Mutational analysis of a minibinder against a Microbulbifer DUF3261 protein

The target is a DUF3261 domain-containing protein from Microbulbifer.

Target sequence: MFGRLSACLWLLLLAGCSTQPQSQPQLRPLAPLLDGEPRQLTQHIVVQYRGEQRDLIGASLLAPEQLQVSLLTPQGVSLLDIHYDGREVTAQQHLGRSRQIPPRALLADMQLVYWPLEMLQRSLPAPWQLRESRAENTRLRQLFLRGTLYTEVRYSTVDIWRADVQLEQKVLDYGLSIRNL

Starting binder sequence: MKEKLKKADKETIEIAYEMFKEDYGNYEEIINLDDPEDVEDFFELFKFYVEQAEAIKLNYEED

Backbone model:
């Protein structure tokens, strides 16, 4: 085993993963699908993570029976396709493994930005808390995990669907700048 | 990066792997363990889940 990190991963994967059926800490669940008229979004998304910046095009269908998200390069090359039916997530990854985008984290962030506040609050178990406030002509959402600011979402205007959005994930230290096209 | 993984206890790694499995399935089915480059690429991807699991574990257990 040819690096300390590889050796640690080997030991942990061998020791624990298949034999621990007991209770798990409550993971953050995805919310149900969004009711109402279907929406199609086309967005320019700038991701900042680990000192790198990536420009992406997002194409999404938000409908009562499904949530579909496709991420592409600005040149139209497909990077990730996600389907969520309200219960299960399936995804097709086209990036090399070290650069792949975690599908459930992406969906959770999208829901945090666009889902109605009350719907998200009903879906979030303790110790998660979601708060929303307004300042001037803007909107702010803050997701807390037991009092620690986990994600912050800033909207350039109060209309969620028309705003430019800045999302900052404070724990994993990444940012998304989202603009509708 | 390496210090975070060295410090992660077994429970944190188990939580991280549960989240990883929801996105990718069992690691043995997707990683070529004979390819050091693939193992390193997996490790970089898995680090995301370890960091998330650390936050969840710390806040879950402080209650």
């Amino acid at each position: 085993m040819f690096g300390r990190l590889s050796a640690c991963l080997w030991l942990l994967l061998l020791a624990g993963c298949s034999t621990q059926p007991q209770s798990q800490p409550q993971l953050r669940p995805l919310a149900p699908l969004l009711d109402g008229e279907p929406r199609q979004l086309t967005q320019h998304i700038v991701v900042q993570y680990r000192g790198e910046q990536r420009d992406l095009i997002g194409a999404s269908l938000l409908a009562p029976e499904q949530l579909q998200v496709s991420l592409l390069t600005p040149q139209g090359v497909s990077l990730l396709d996600i389907h969520y039916d309200g219960r299960e997530v399936t995804a097709q990854q086209h990036l090399g493994r070290s650069r792949q985008i975690p599908p459930r984290a992406l969906l959770a962030d999208m829901q945090l930005v666009y889902w109605p506040l009350e719907m998200l609050q009903r879906s979030l178990p303790a110790p998660w808390q979601l708060r929303e406030s307004r300042a001037e002509n803007t909107r702010l959402r803050q997701l807390f995990l037991r009092g620690t600011l986990y994600t912050e979402v800033r909207y350039s205007t109060v209309d969620i669907w028309r705003a430019d959005v800045q999302l900052e994930q404070k724990v994993l230290d990444y940012g998304l700048s989202i603009r509708n096209l | 990066m390496k210090e975070k993984l060295k410090k992660a206890d077994k429970e944190t790694i188990e939580i991280a792997y549960e989240m990883f499995k929801e996105d990718y399935g069992n690691y043995e089915e997707i990683i070529n363990l004979d390819d050091p480059e693939d193992v390193e690429d997996f490790f970089e991807l898995f680090k995301f889940y370890v960091e998330q699991a650390e936050a969840i574990k710390l806040n879950y257990e402080e209650d």

All structures and effects on binding described here are computed, not measured.

Step 1. L33A+D38S, placed in the starting design, is predicted to be unfavorable to binding. Binder Asp38, in helix 4, forms a salt bridge with target Arg97, while loop residue Leu33 has no lasting target contact. The variant cannot be placed reliably on the target. Serine's lack of charge is a plausible cause, although trimming Leu33 could also disturb the binder's fold. The starting design remains the incumbent.

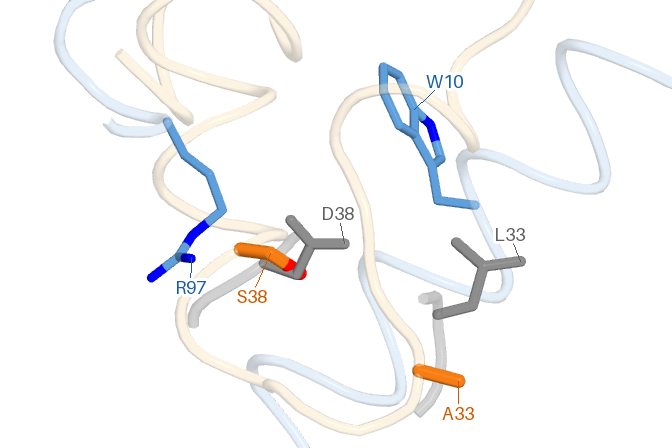
D38S and L33A with target Trp10 and Arg97; old side chains are gray, new ones orange and target residues blue. Each close-up shows one of several predicted models, with close polar atoms joined by dashes; a bond that most other predictions lack is treated as absent in the text.

Step 2. E14Y+I15V+F42V is expected to leave the binder holding the target far less tightly, and is dropped. In the incumbent, Glu14 and Ile15 of helix 2 rest against target Gln20 and Pro25, respectively, and Phe42 of helix 4 grazes target Arg97. No dependable complex emerges for the variant. Both valines remove hydrophobic bulk and tyrosine replaces a charge with a large ring, but these effects cannot be separated.

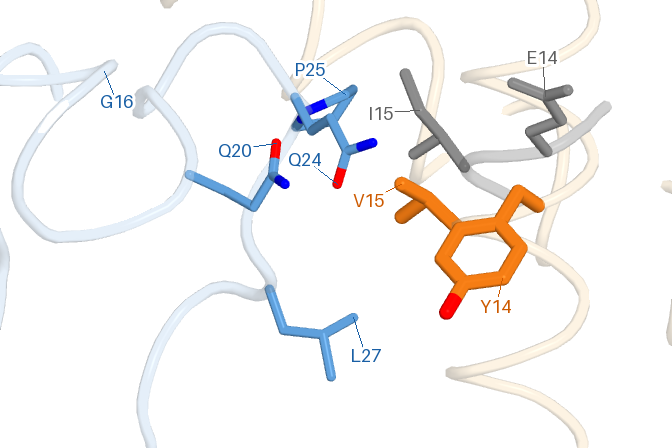
I15V and E14Y with target Gln20, Pro25 and Leu27.

Step 3. With D23E+Y24F+V39I, predicted affinity worsens sharply, so the incumbent stays. Binder Asp23, in helix 2, lies against target Pro103 and Arg104 and hydrogen-bonds to the arginine's backbone. Its neighbor Tyr24 hydrogen-bonds to target Gln93 and Gln100, whereas binder Val39 has no steady partner. The variant's placement is uncertain. Glutamate may be too long to keep the backbone bond, and phenylalanine lacks the tyrosine's bonding hydroxyl.

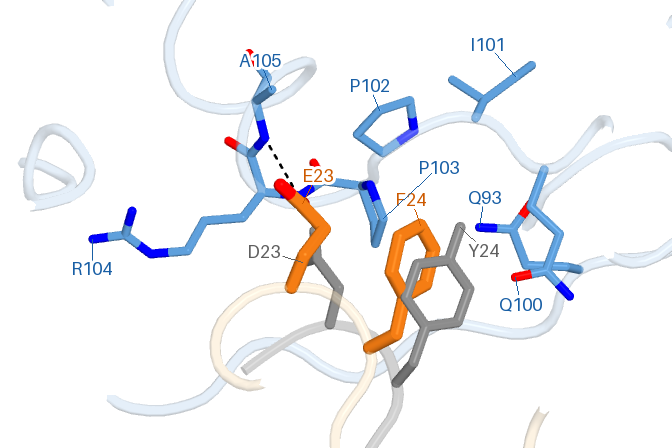
D23E and Y24F with target Gln93, Gln100, Pro103 and Arg104.

Step 4. A8V+I15F+K57R favors binding in the model and becomes the incumbent. Where binder Ile15 meets only target Pro25, Phe15 spreads across Pro25, Gln26 and Leu27. Arg57 in helix 4 also reaches Pro25, which the lysine does not, while Val8 stays off the target. Elsewhere, binder Glu22 gains target Leu27, and binder Ile56 gains target Trp128 and Leu145. An aromatic ring suits proline and leucine surfaces, so fuller coverage of this target loop may explain the joint gain.

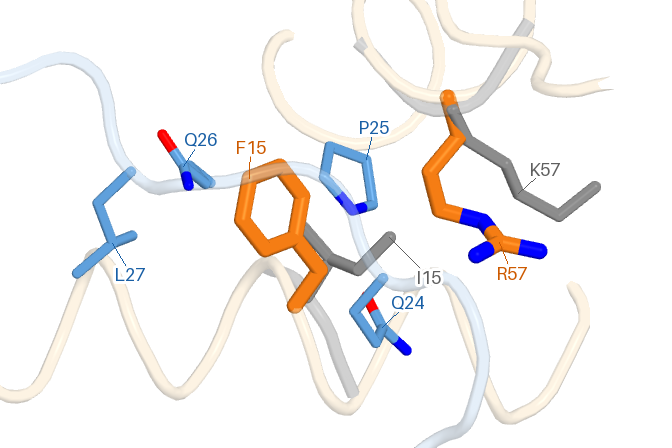
I15F and K57R with target Gln24, Pro25, Gln26 and Leu27.

Step 5. All told, the E44L+K47Y+Q52M variant is predicted to bind much more weakly and is not kept. All three sites lie in helix 4, where Glu44 and Lys47 brush target Arg50, and Gln52 hydrogen-bonds to target Tyr150 while contacting Leu172. The variant has no well-defined binding position. Methionine is a poor substitute for a hydrogen-bonding amide, and the more hydrophobic face may fit badly beside an arginine.

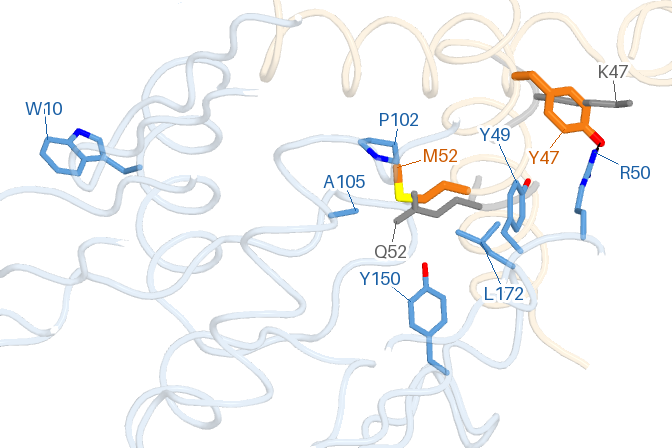
Q52M and K47Y with target Arg50, Tyr150 and Leu172.

Step 6. The prediction for Y24F+F43L+E61L is roughly affinity-neutral, and the incumbent is retained. Binder Phe24 gives up the hydrogen bonds to target Gln93 and Gln100 but lies against both residues. Neither new leucine in helix 4 engages the target, though binder Ile31 and Asp63 pick up target Arg97 and Arg146, respectively. The Tyr24 hydroxyl appears dispensable here, which shifts suspicion in step 3 toward D23E or V39I.

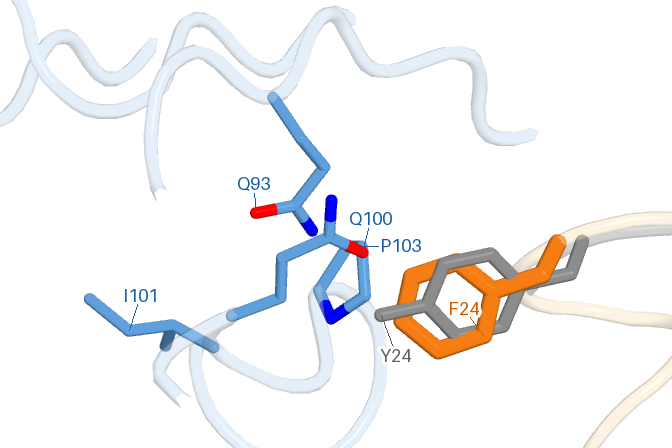
Y24F with target Gln93, Gln100, Ile101 and Pro103.

Step 7. I30T+I31V, placed in the incumbent, is computed to be favorable to binding and is carried forward. Binder Ile30, in helix 3, bonds to target Arg97 through its backbone alone. Thr30 keeps that hydrogen bond and also bonds through its hydroxyl, while Val31 skims Arg97 as the isoleucine does. Binder Tyr27 now engages target Arg97 and Gln100, and binder Glu18 reaches target Leu27. A richer polar network around the arginine is a likely contributor.

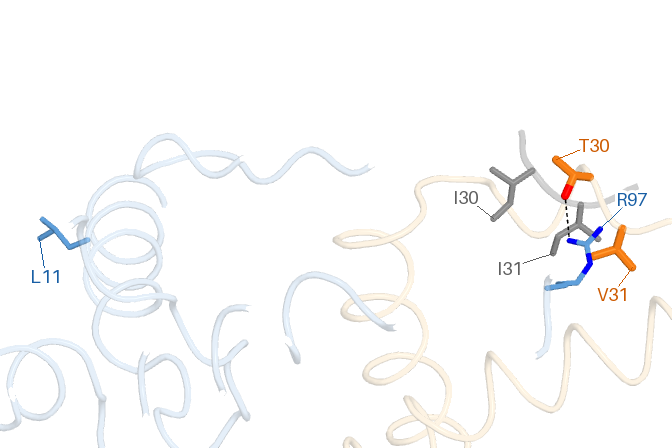
I30T and I31V with target Leu11 and Arg97.

Step 8. K2I+E28D+I56L is expected to leave the binder holding the target more tightly, and becomes the incumbent. Binder positions 2 and 28 have no stable target contact before or after, and Leu56 sits on target Trp128 and Leu145 just as Ile56 does. The binder shifts, however: its Tyr24, Asp38 and Leu45 gain packing against target Pro103, Arg97 and Gln100, respectively, while some contacts with target Gln26 and Leu27 lapse. This reseating may underlie the gain, but no single mutation can be credited.

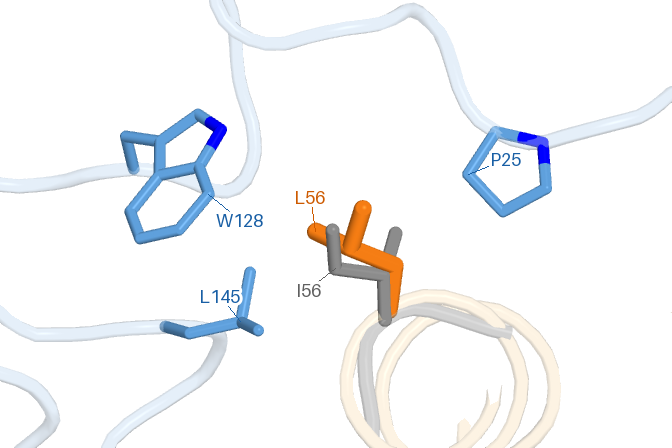
I56L with target Pro25, Trp128 and Leu145, the old binder superimposed on the new pose.

Step 9. With Y49H+E51A, predicted affinity falls steeply, and the pair is discarded. In helix 4, binder Tyr49 rests on target Pro102, a contact that the smaller, more polar histidine fails to keep. Ala51 loses the glutamate's slight contact with target Arg50. Binder Asp23 and Tyr24 also rearrange toward Pro102, giving up packing on target Arg104 and Pro103. The tyrosine ring at 49 may therefore help keep this whole patch aligned.

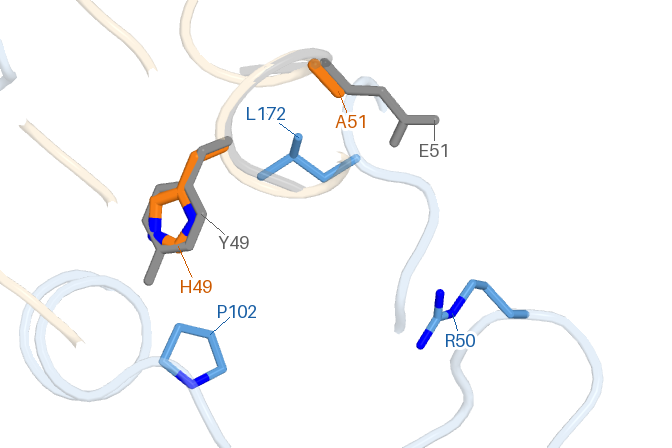
E51A and Y49H with target Arg50, Pro102 and Leu172.

Step 10. D38P+R57H, within the binding region, strongly disfavors binding in the model and is rejected. Binder Asp38 supplies a salt bridge to target Arg97, and binder Arg57 leans on target Pro25. No trustworthy pose is found for the variant. Proline removes the charge and may distort helix 4, while histidine may be too short to reach Pro25.

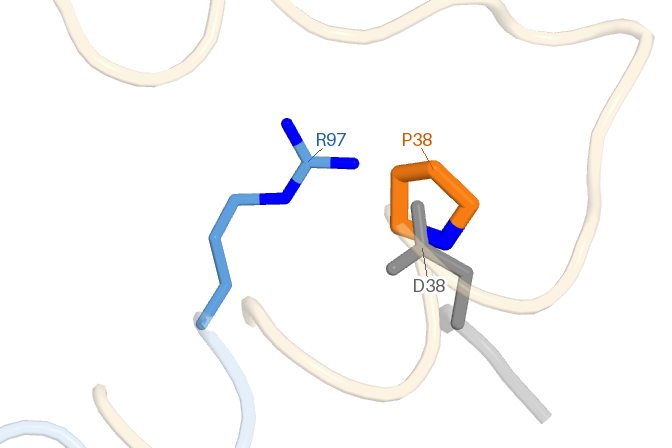
D38P with target Arg97.

Step 11. Overall, the D28F+T30S variant is predicted to bind more weakly and is set aside. In helix 3, Ser30 preserves the threonine's hydrogen bonds to target Arg97, and Phe28 finds no steady partner. Binder Tyr27 gains hydrogen bonds, but binder Tyr24, Asp38 and Leu45 lose packing around target Arg97 and Gln100. Threonine's methyl group may help organize the site, or the new phenylalanine may be a liability. Contacts at the mutated positions do not settle the matter.

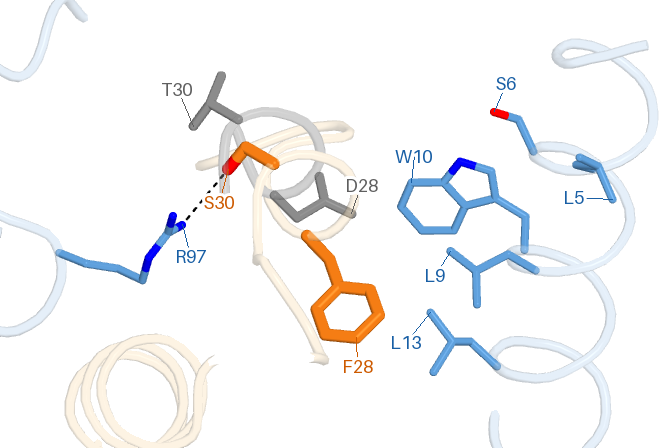
T30S and D28F with target Leu9, Trp10, Leu13 and Arg97.

Step 12. E51M+L56V is computed to be affinity-reducing and is not adopted. Binder Met51 makes firmer contact with target Leu172, but Val56 leaves target Trp128 and Leu145 and touches Pro25 instead. Since both leucine and isoleucine can reach that hydrophobic pair, valine is probably too short.

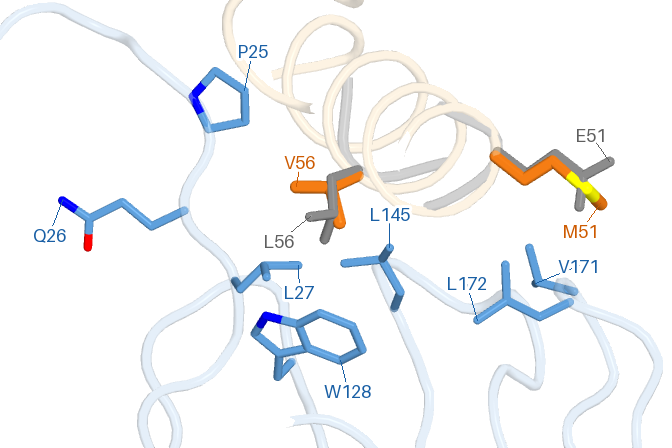
L56V and E51M with target Pro25, Trp128, Leu145 and Leu172.

Step 13. E22K+D23I+E29D is predicted to be highly unfavorable to binding, and the incumbent stands. Binder Glu22 and Asp23 both form salt bridges with target Arg104, while Glu29 in helix 3 has no lasting contact. The variant cannot be positioned with confidence. Lysine would bring a like charge to the arginine, and isoleucine can provide neither the salt bridge nor the aspartate's bond to the target backbone.

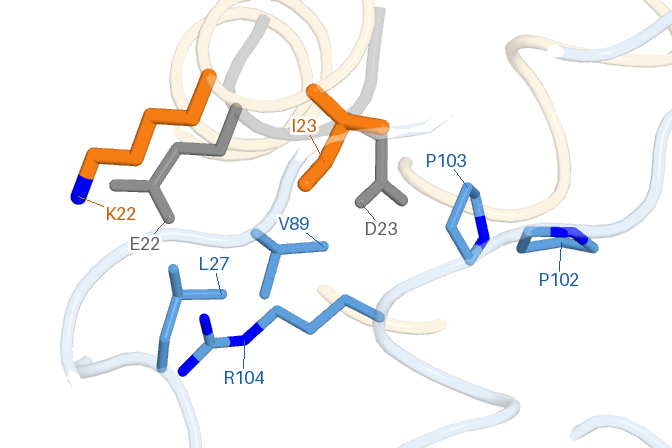
D23I and E22K with target Leu27, Pro103 and Arg104.

Step 14. L33D+F43W+F48I is expected to leave the binder far less tightly bound, and is dropped. Binder Phe48, in helix 4, nestles among target Pro102, Ala105, Leu172 and Tyr174, of which Ile48 retains only Leu172. The binder moves, and its Tyr24 and Tyr27 lose packing. An underfilled hydrophobic pocket is the simplest reading, although binder positions 33 and 43, which stay off the target, could act through the fold.

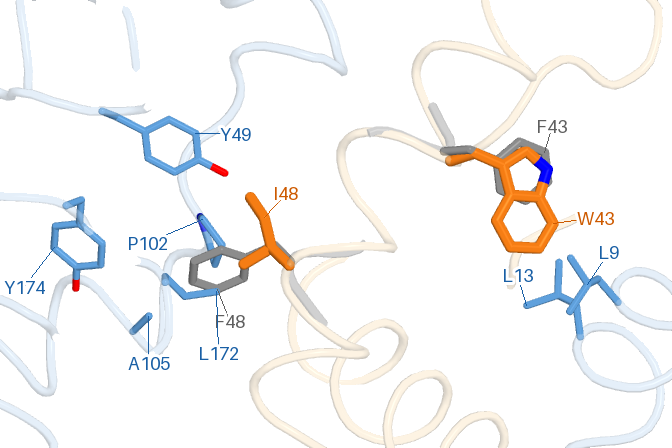
F48I and F43W with target Pro102, Ala105, Leu172 and Tyr174.

Step 15. With F48Y+E51S+L56N, modelled affinity worsens greatly, leaving the incumbent in place. The variant yields no reliable complex, so only the old contacts offer guidance. Binder Tyr48 would push a hydroxyl into the largely nonpolar pocket that holds Phe48, and Asn56 would set an amide against target Trp128 and Leu145. Binder Glu51 has only marginal contacts to lose.

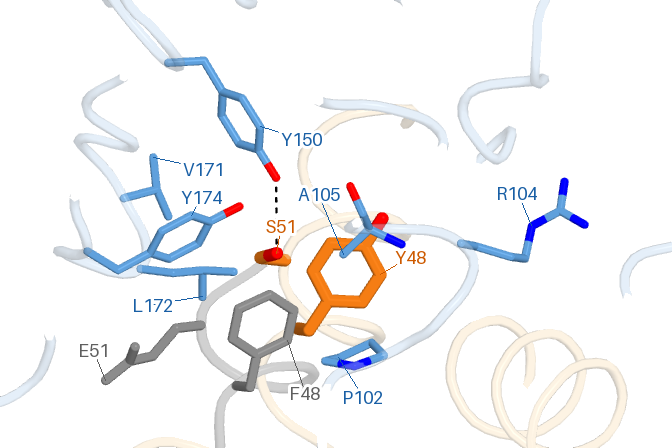
F48Y and E51S with target Pro102, Ala105, Leu172 and Tyr174.

Step 16. D23Y+L33K+F43I strongly disfavors binding in the model and is discarded. Of the residues replaced, only binder Asp23 engages the target, at Pro103 and Arg104. The variant's binding position is unresolved. A bulky, neutral tyrosine probably cannot reproduce the close, charged fit, consistent with the results for variants carrying glutamate or isoleucine there.

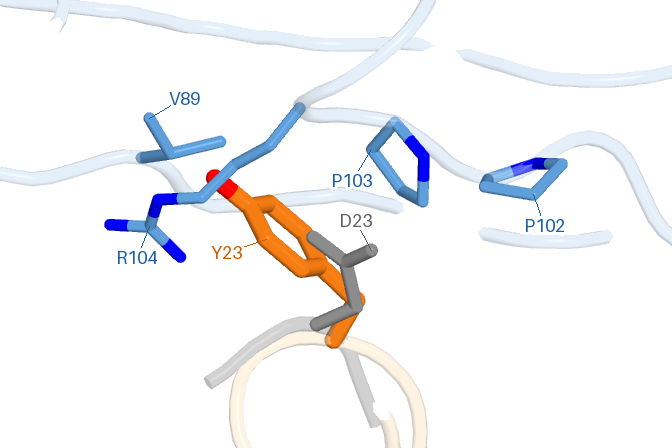
D23Y with target Pro102, Pro103 and Arg104, the variant superimposed on the earlier design's pose.

Step 17. All told, the F48D+E51I+L56I variant is predicted to bind much more weakly and is not kept. Binder Asp48 forms a hydrogen bond to target Tyr49 and a salt bridge with target Arg50, but keeps only Leu172 from the original pocket. Binder Ile51 also meets Leu172, and Ile56 retains target Trp128 and Leu145 while adding Pro25. Because earlier incumbents carry Ile56, the missing ring at 48 is the likelier cause, and the new polar bonds apparently do not compensate.

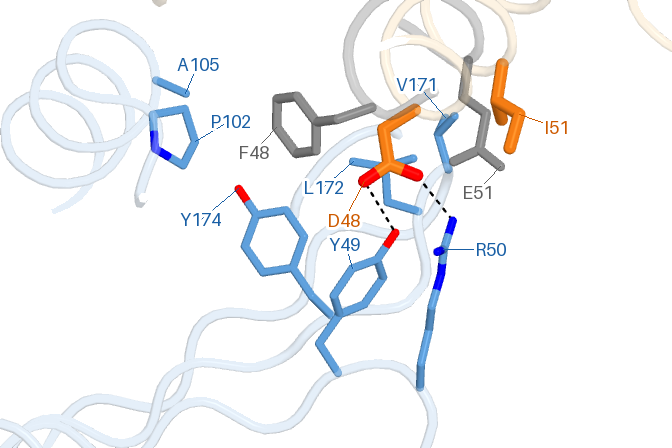
F48D and E51I with target Tyr49, Arg50, Pro102, Leu172 and Tyr174.

Step 18. Y27D+D28N+F42M is computed to be strongly affinity-reducing and is rejected. Binder Tyr27, in helix 3, lies across target Arg97 and Gln100. Binder Phe42 only grazes Arg97, and Asp28 has no steady partner. The variant has no dependable pose. Aspartate could in principle pair with the arginine, so the result suggests that the ring's broad surface matters more, though the other mutations may contribute.

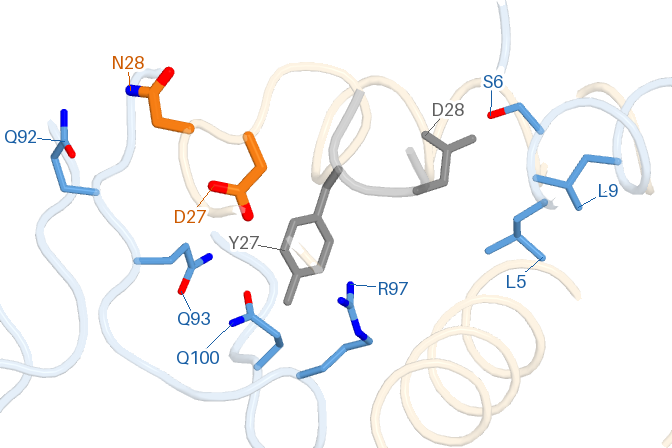
Y27D and D28N with target Gln93, Arg97 and Gln100, the variant superimposed on the earlier design's pose.

The best design is the incumbent from step 8, which carries K2I+A8V+I15F+E28D+I30T+I31V+I56L+K57R. It is predicted to bind far better than the starting design, with a confidently modelled interface.

Final binder sequence: MIEKLKKVDKETIEFAYEMFKEDYGNYDETVNLDDPEDVEDFFELFKFYVEQAEALRLNYEED

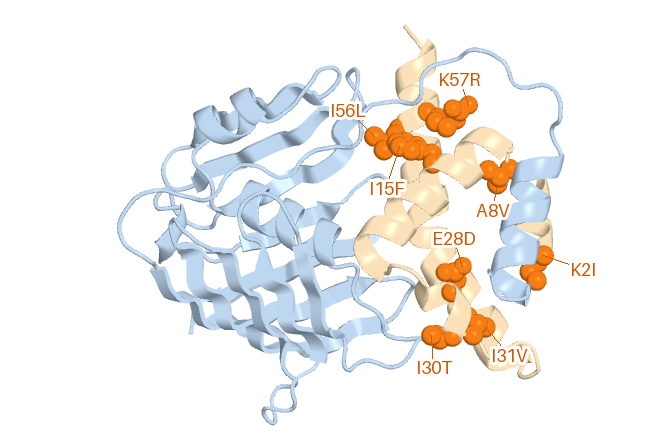
The final complex, with the target pale blue, the binder pale orange and side chains that differ from the start as orange spheres.

The predictions favor a binder that covers the target's nonpolar patches with large side chains. Binder Phe48 fills the pocket of target Pro102, Ala105, Leu172 and Tyr174, with binder Tyr49 alongside on Pro102. Leucine or isoleucine at binder position 56 reaches target Trp128 and Leu145, and binder Phe15 and Arg57 cover the loop around target Pro25.

They also favor acidic and polar partners for two target arginines. Arg104 is met by binder Glu22 and the short carboxylate of Asp23, and Arg97 by binder Asp38, Thr30 and the ring of Tyr27. Between these sites, binder position 24 appears to accept either tyrosine or phenylalanine.

The predictions disfavor smaller or more polar residues at binder positions 48 and 56, loss of the tyrosines at 27 and 49, a positive charge at 22, and replacement of Asp23 or Asp38. Making positions 44, 47 and 52 hydrophobic together also fares poorly. Because every step combines mutations, each of these preferences remains an inference.